# Antibody Fv variants against ribosome-binding factor A

The target was ribosome-binding factor A from Gemella.

Target sequence: MSELRVNRLAEQIKKEITYVLATKVKNHDLGFVTVTEVALTGDYSQAKVFYTVLGGEREKEKTKEAFKKIKGFVKSEVAKKIKIRKFPELIFQYDTTAEYALHIESLIASVSKKENNEE

Starting heavy (HC) and light (LC) chains, each numbered sequentially: VH: EVQLVESGGGLVQPGGSLRLSCAASGFTLSDYHMNWVRQAPGKGLEWVGEIEAEFFGDTTHYAESVKGRFTISRDDSKNSLYLQMNSLKTEDTAVYYCARLHYSRFEILRGRLQRDPWGQGTTVTVSS VL: DIVMTQTPLSLSVTPGQPASISCKSSQSLVDEKGRTYFNWVLQKPGQSPQRLIYEVSNRFSGVPDRFSGSGSGTDFTLKISRVEAEDVGVYYCMQSLDLLTFGQGTKLEIK

Structure prediction before any mutation:
Amino acid sequence: MSELRVNRLAEQIKKEITYVLATKVKNHDLGFVTVTEVALTGDYSQAKVFYTVLGGEREKEKTKEAFKKIKGFVKSEVAKKIKIRKFPELIFQYDTTAEYALHIESLIASVSKKENNEE
Amino acid sequence: EVQLVESGGGLVQPGGSLRLSCAASGFTLSDYHMNWVRQAPGKGLEWVGEIEAEFFGDTTHYAESVKGRFTISRDDSKNSLYLQMNSLKTEDTAVYYCARLHYSRFEILRGRLQRDPWGQGTTVTVSS
Amino acid sequence: DIVMTQTPLSLSVTPGQPASISCKSSQSLVDEKGRTYFNWVLQKPGQSPQRLIYEVSNRFSGVPDRFSGSGSGTDFTLKISRVEAEDVGVYYCMQSLDLLTFGQGTKLEIK
Repeated sequence: MSELRVNRLAEQIKKEITYVLATKVKNHDLGFVTVTEVALTGDYSQAKVFYTVLGGEREKEKTKEAFKKIKGFVKSEVAKKIKIRKFPELIFQYDTTAEYALHIESLIASVSKKENNEE
Repeated sequence: EVQLVESGGGLVQPGGSLRLSCAASGFTLSDYHMNWVRQAPGKGLEWVGEIEAEFFGDTTHYAESVKGRFTISRDDSKNSLYLQMNSLKTEDTAVYYCARLHYSRFEILRGRLQRDPWGQGTTVTVSS
Repeated sequence: DIVMTQTPLSLSVTPGQPASISCKSSQSLVDEKGRTYFNWVLQKPGQSPQRLIYEVSNRFSGVPDRFSGSGSGTDFTLKISRVEAEDVGVYYCMQSLDLLTFGQGTKLEIK
């Protein structure tokens, strides 16, 4: 039952991080963050925490810097609730999946338009 | 390079005991869930049991057909997995594989999963 | 234990023709988040088994696009659009929701 158990743990970590960010973090620069996915590394030493934040590039940068300041606190608070022998390090990363897909579509459209005009 | 190599197979009489070894290289065995899978001559694959990663407390699980007779263990200093087989029966005759069938959700988010490591297998024959 | 039932158990195919293998599980393989713990495994002659597909339809690296998986809940299908000589072997479905269990295997041969 290892795969199901791992996935359930990742979902539990996601829920607890979301709760801590919403209720226990007072860093103004964090912004309106949504945790989109938590993925444990294969050796369980790290939990990749994917997030989005409302706003543009300035807000993304503020949020990134805020996570550097708070990740130790967030790890400590989540570890109180989730009883495992060695709680993983939290690595916060902006979720670029949707934004990257839209960017690539825009580039494809731009290239296609240019080729048509040159013909 | 990730490798798994089984050893310790052989001929044994019914009721006997045998210990199989699986030596891992290229990764730390205790970081991963590990499985034993067997295949009787001319038959399909049968899961034998697992040991969970150290992170989950080294918990073991067994197929009903071997529960109480087989024990999975790990020696971290040798990066080796073991299958202790007791009270062997003729139906335990098979090629035994160790395999790492665990994958990370992180790997899925960044592309296709790489090949699961399997050993080459070691043959156990239980016969009078 | 979750029982996995494959059909057919043997399949003989002319090169270049399609092949289809079905597998049914005795219970749903879907968790509360909608993830489905269903896999296809191939054992080529004289080789160790290798997983081809995870989570119903996702190919492992190096698995050709002619292999496709589909299905939901308890009913699953592996299709090979154009069988090649290198595809010979025994195909197993495998559930990974609760422990691991394999189907009986489907032997694919070229005629």

All structures and outcomes here came from computation rather than measurement.

## CDR-L3 and CDR-H2 at the target's N terminus

The edit LC Leu97 to Met, in CDR-L3, improved predicted binding over the starting design. Leucine had rested against target Leu4. Methionine kept that contact, and its backbone formed a hydrogen bond to target Ser2. The flexible, unbranched side chain may have let the loop settle more favorably, although HC contacts also shifted. This variant became the baseline.

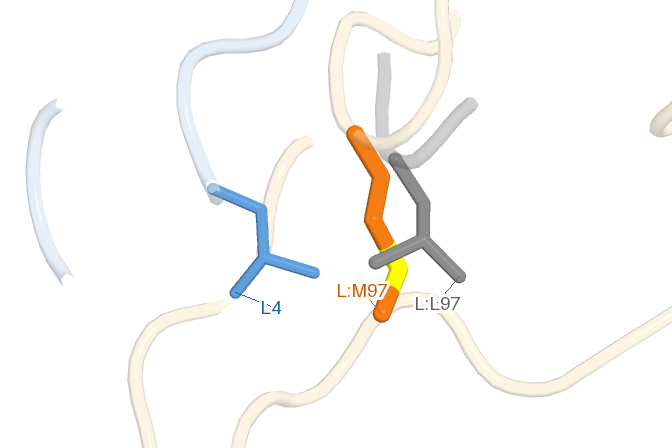
LC Leu97 to Met beside target Leu4, with the old side chain in gray, the new one in orange and the target in blue. In every panel, a dashed line is a polar contact in that particular model; the text counts only contacts that most of the models share.

The LC Leu99 to Trp variant was predicted to associate less readily than the baseline. This CDR-L3 leucine had only grazed target Met1 and Ser2, whereas tryptophan lay against Met1. Elsewhere, HC His102 moved from target Val6 to Gly42 and Tyr44, and HC Arg105 lost its salt bridge to target Glu37. Accommodating the large ring may have cost more than it returned, and leucine was retained.

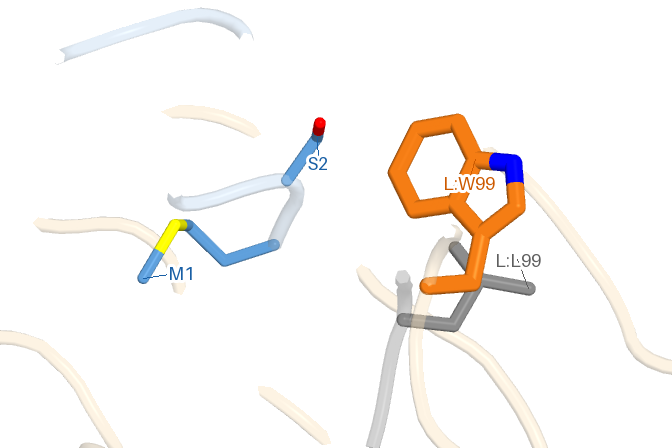
LC Leu99 to Trp, with target Met1 and Ser2.

HC Glu50 to Phe, in CDR-H2, seemed to diminish modelled affinity. Glutamate had contacted target Met1 and hydrogen-bonded to its backbone. Phenylalanine, whose side chain cannot form that bond, merely brushed target Ser2. This suggested that the end of the target chain needed a polar partner here, and the edit was dropped.

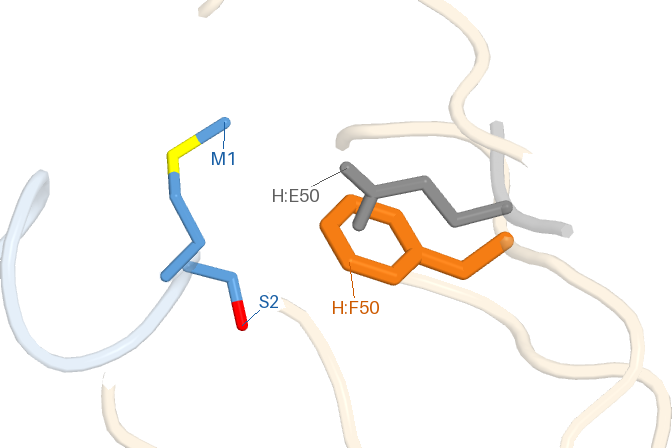
HC Glu50 to Phe, with target Met1 and Ser2.

With LC Leu99 to Phe, the binder was predicted to hold the target less tightly. Like leucine, the ring made only glancing contact, in this case with target Ser2. HC Asp58 gained a salt bridge to target Arg85, but HC Tyr32 lost contact with target Asp43, and HC His102 again left target Val6. Both aromatic replacements thus appeared to unsettle other parts of the interface, and leucine stayed.

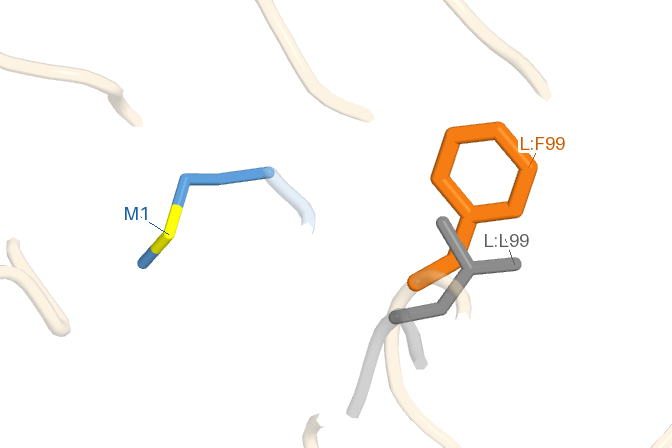
LC Leu99 to Phe, with target Met1.

## CDR-H3 and CDR-H1 at the target's first helix and Tyr44 loop

For HC Tyr103 to Ile, in CDR-H3, the computed consequence was a large gain in binding. Tyrosine had leaned on target Glu3, whereas isoleucine hydrogen-bonded to it through the main chain. A backbone-to-backbone hydrogen bond also formed between HC Phe106 and target Leu40, replacing the bond from HC Ser104 to Leu40, while LC Arg51 lost its salt bridge to target Glu3. The smaller, β-branched residue may have favored a loop shape that paired with the target's strand. The edit joined LC Met97 in the baseline.

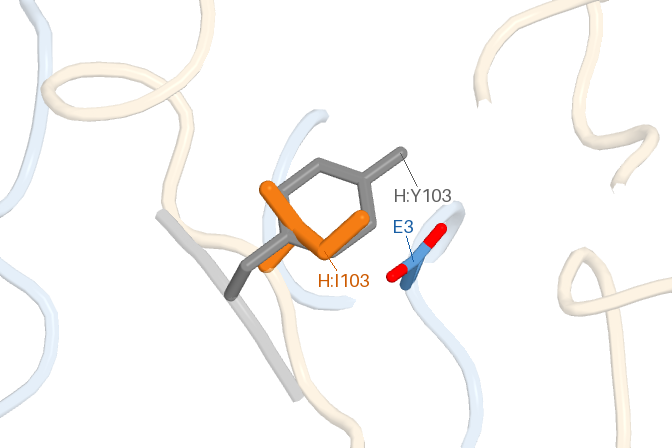
HC Tyr103 to Ile, with target Glu3.

Predicted binding was about steady after HC Asp31 to Asn, in CDR-H1. Aspartate had sat against target Asp43, placing like charges together. Asparagine preserved the contact and removed the repulsion, which apparently had cost little, perhaps because solvent screened it. The baseline was unchanged.

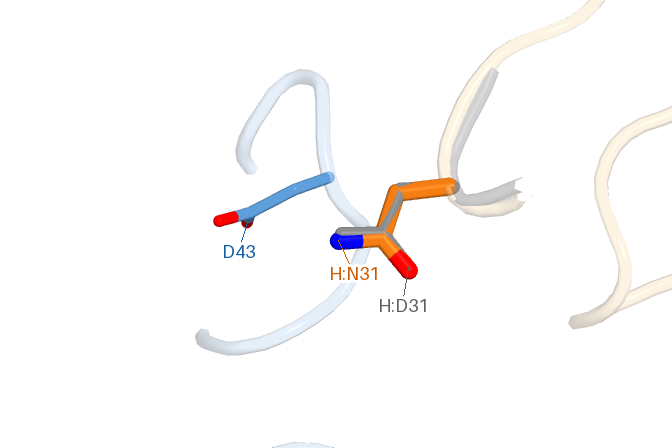
HC Asp31 to Asn beside target Asp43, with the old binder superimposed on the new pose.

The HC His33 to Asn variant was expected to associate far less readily than the baseline. This CDR-H1 histidine had touched target Met1 and Tyr44 and hydrogen-bonded to Tyr44. Asparagine retained only the Met1 contact. Although polar, it probably lacked the reach and shape to engage the tyrosine, and it was not adopted.

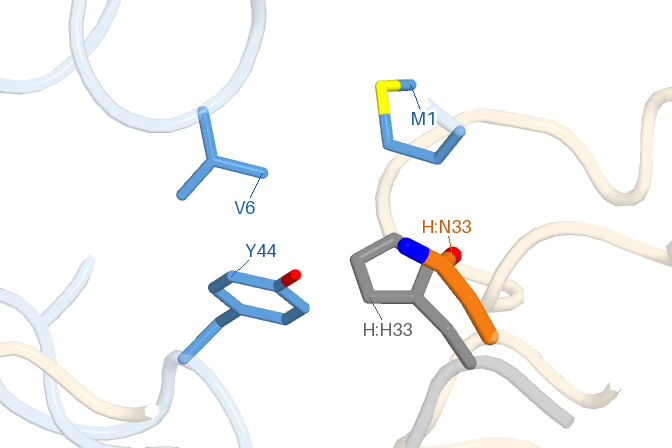
HC His33 to Asn, with target Met1, Val6 and Tyr44.

HC His33 to Phe seemed to diminish computed affinity sharply. Phenylalanine nestled against target Val6 and Tyr44 but gave up the hydrogen bond and the contact with target Met1. Neither an amide nor a nonpolar ring had replaced histidine, suggesting that the site needed a ring and a hydrogen-bonding group together. Histidine was kept.

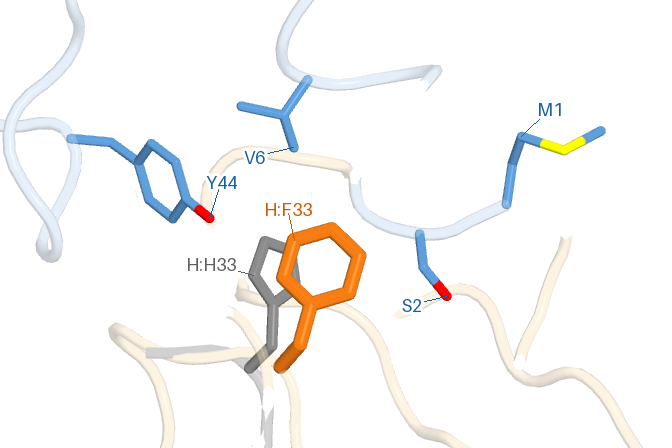
HC His33 to Phe, with target Met1, Ser2, Val6 and Tyr44.

## The LC loops along the target's first helix

With LC Tyr37 to Asn, in CDR-L1, the binder appeared in the model to bind far less tightly. Tyrosine had covered target Glu3 and Leu4 and hydrogen-bonded to Asn7. Asparagine could not be placed reliably, so its contacts were uncertain. Loss of the tyrosine's broad contact with the helix was a plausible cause, and the edit was set aside.

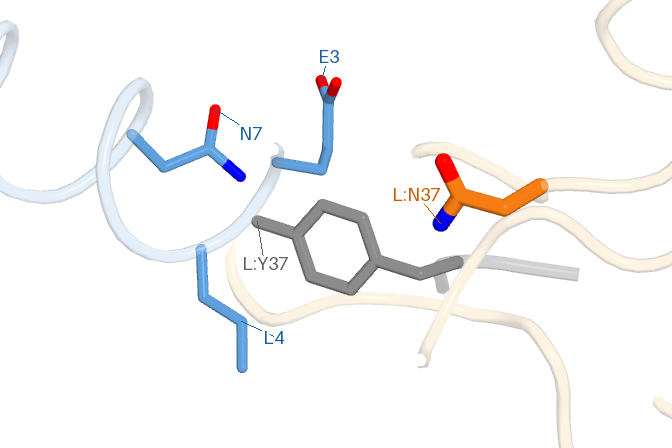
LC Tyr37 to Asn, with target Glu3, Leu4 and Asn7.

The predicted consequence of LC Met97 to Tyr was weaker binding. Tyrosine still met target Leu4, but the backbone hydrogen bond to target Ser2 disappeared. Leucine had also lacked this bond, supporting the inference that methionine helped by accommodating a favorable backbone position. Methionine remained.

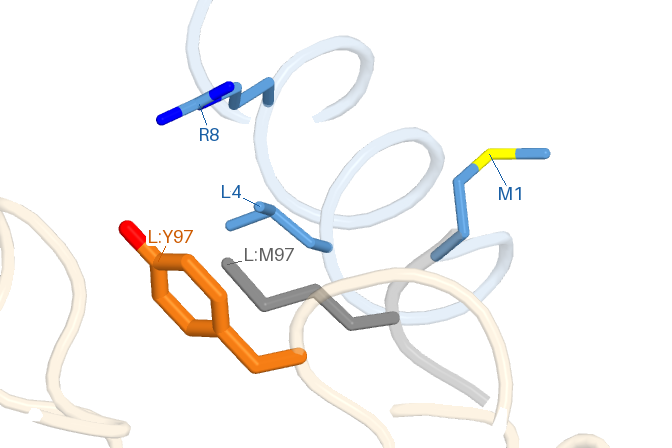
LC Met97 to Tyr, with target Met1, Leu4 and Arg8.

## CDR-H3 at and around the target's strands

HC Arg105 to Ile worsened modelled binding. Arginine had formed a salt bridge with target Glu37 and touched Ala39. Isoleucine contacted target Ala39 and Asn7 but could not pair with the acid, and the backbone bond between HC Phe106 and target Leu40 was also lost. Either loss could have contributed, and arginine was retained.

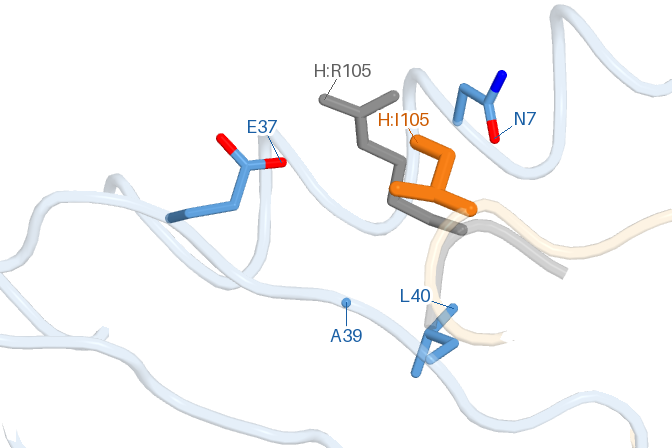
HC Arg105 to Ile, with target Asn7, Glu37, Ala39 and Leu40.

The HC Phe106 to Glu variant was predicted to associate more readily than the baseline. Phenylalanine had lain against target Thr41 and Lys48. Glutamate preserved those contacts and the backbone bond to target Leu40, while adding contact with Ala39 and a salt bridge to Lys48. A complementary charge probably suited the lysine better than an aromatic ring did. The edit was carried into the baseline.

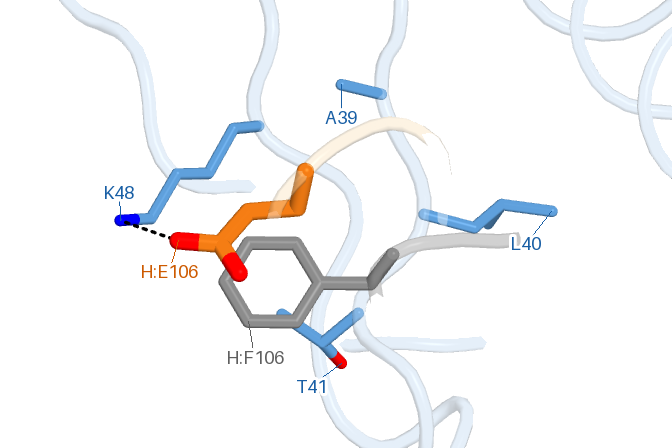
HC Phe106 to Glu, with target Ala39, Leu40, Thr41 and Lys48.

HC Ile108 to Asn seemed to leave predicted affinity essentially intact. Neither residue made persistent contact with the target, which probably explained why exchanging a hydrophobic side chain for a polar one mattered little. The baseline kept isoleucine.

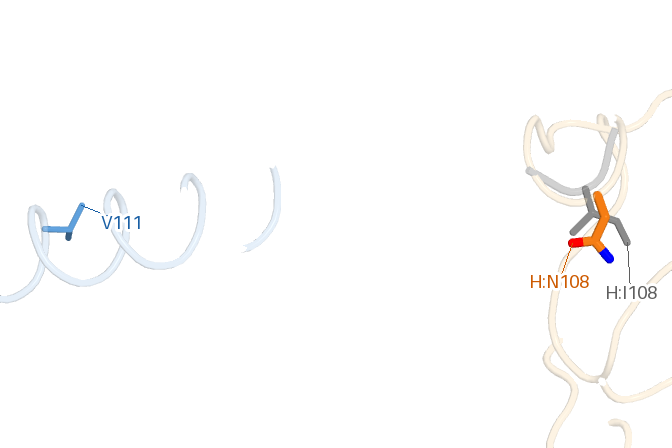
HC Ile108 to Asn, with target Val111.

With HC Leu113 to Ile, the binder was expected to bind about as tightly as before. Neither isomer engaged the target consistently. LC Arg35 gained a hydrogen bond to target Asn7 without evident benefit, and the baseline stood.

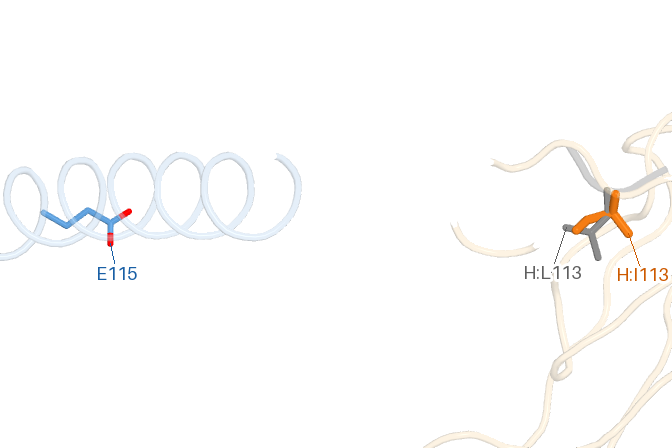
HC Leu113 to Ile, with target Glu115.

## The whole interface

The best design combined LC Leu97 to Met, HC Tyr103 to Ile and HC Phe106 to Glu. Its predicted binding was far better than that of the starting design, and its interface was modelled with confidence.

Final sequences: VH: EVQLVESGGGLVQPGGSLRLSCAASGFTLSDYHMNWVRQAPGKGLEWVGEIEAEFFGDTTHYAESVKGRFTISRDDSKNSLYLQMNSLKTEDTAVYYCARLHISREEILRGRLQRDPWGQGTTVTVSS VL: DIVMTQTPLSLSVTPGQPASISCKSSQSLVDEKGRTYFNWVLQKPGQSPQRLIYEVSNRFSGVPDRFSGSGSGTDFTLKISRVEAEDVGVYYCMQSMDLLTFGQGTKLEIK

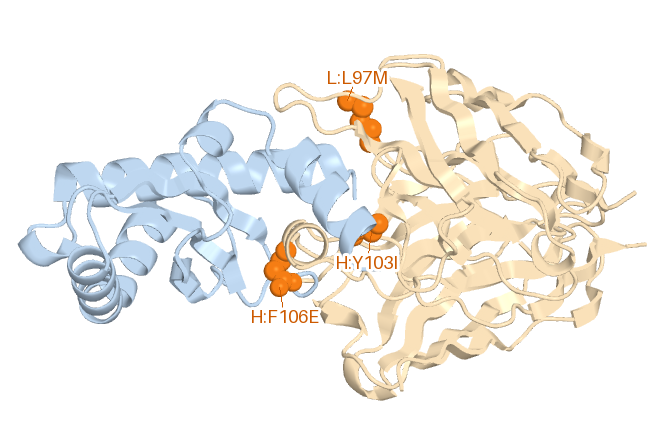
The final complex, with the target in pale blue, the binder in pale orange and side chains that differ from the start as orange spheres.

Along the target's strands, the predictions favored backbone pairing with Leu40 and complementary charges: HC Arg105 opposite target Glu37, and HC Glu106 opposite target Lys48. In the same binder loop, they strongly preferred isoleucine to tyrosine at HC position 103.

Around the target's N terminus, first helix and Tyr44, they favored rings able to hydrogen-bond, namely HC His33 and LC Tyr37, together with polar HC Glu50 and flexible LC Met97. HC Phe55 and Phe56 supplied hydrophobic contact with target Leu9 and Tyr44 but were not varied.

The predictions argued against aromatic replacements at LC positions 97 and 99 or HC position 50, against giving up the polar rings of HC His33 and LC Tyr37, and against a hydrophobic substitute for HC Arg105. They offered little reward for neutralizing HC Asp31 or for the edits at HC positions 108 and 113, which lacked lasting contact with the target.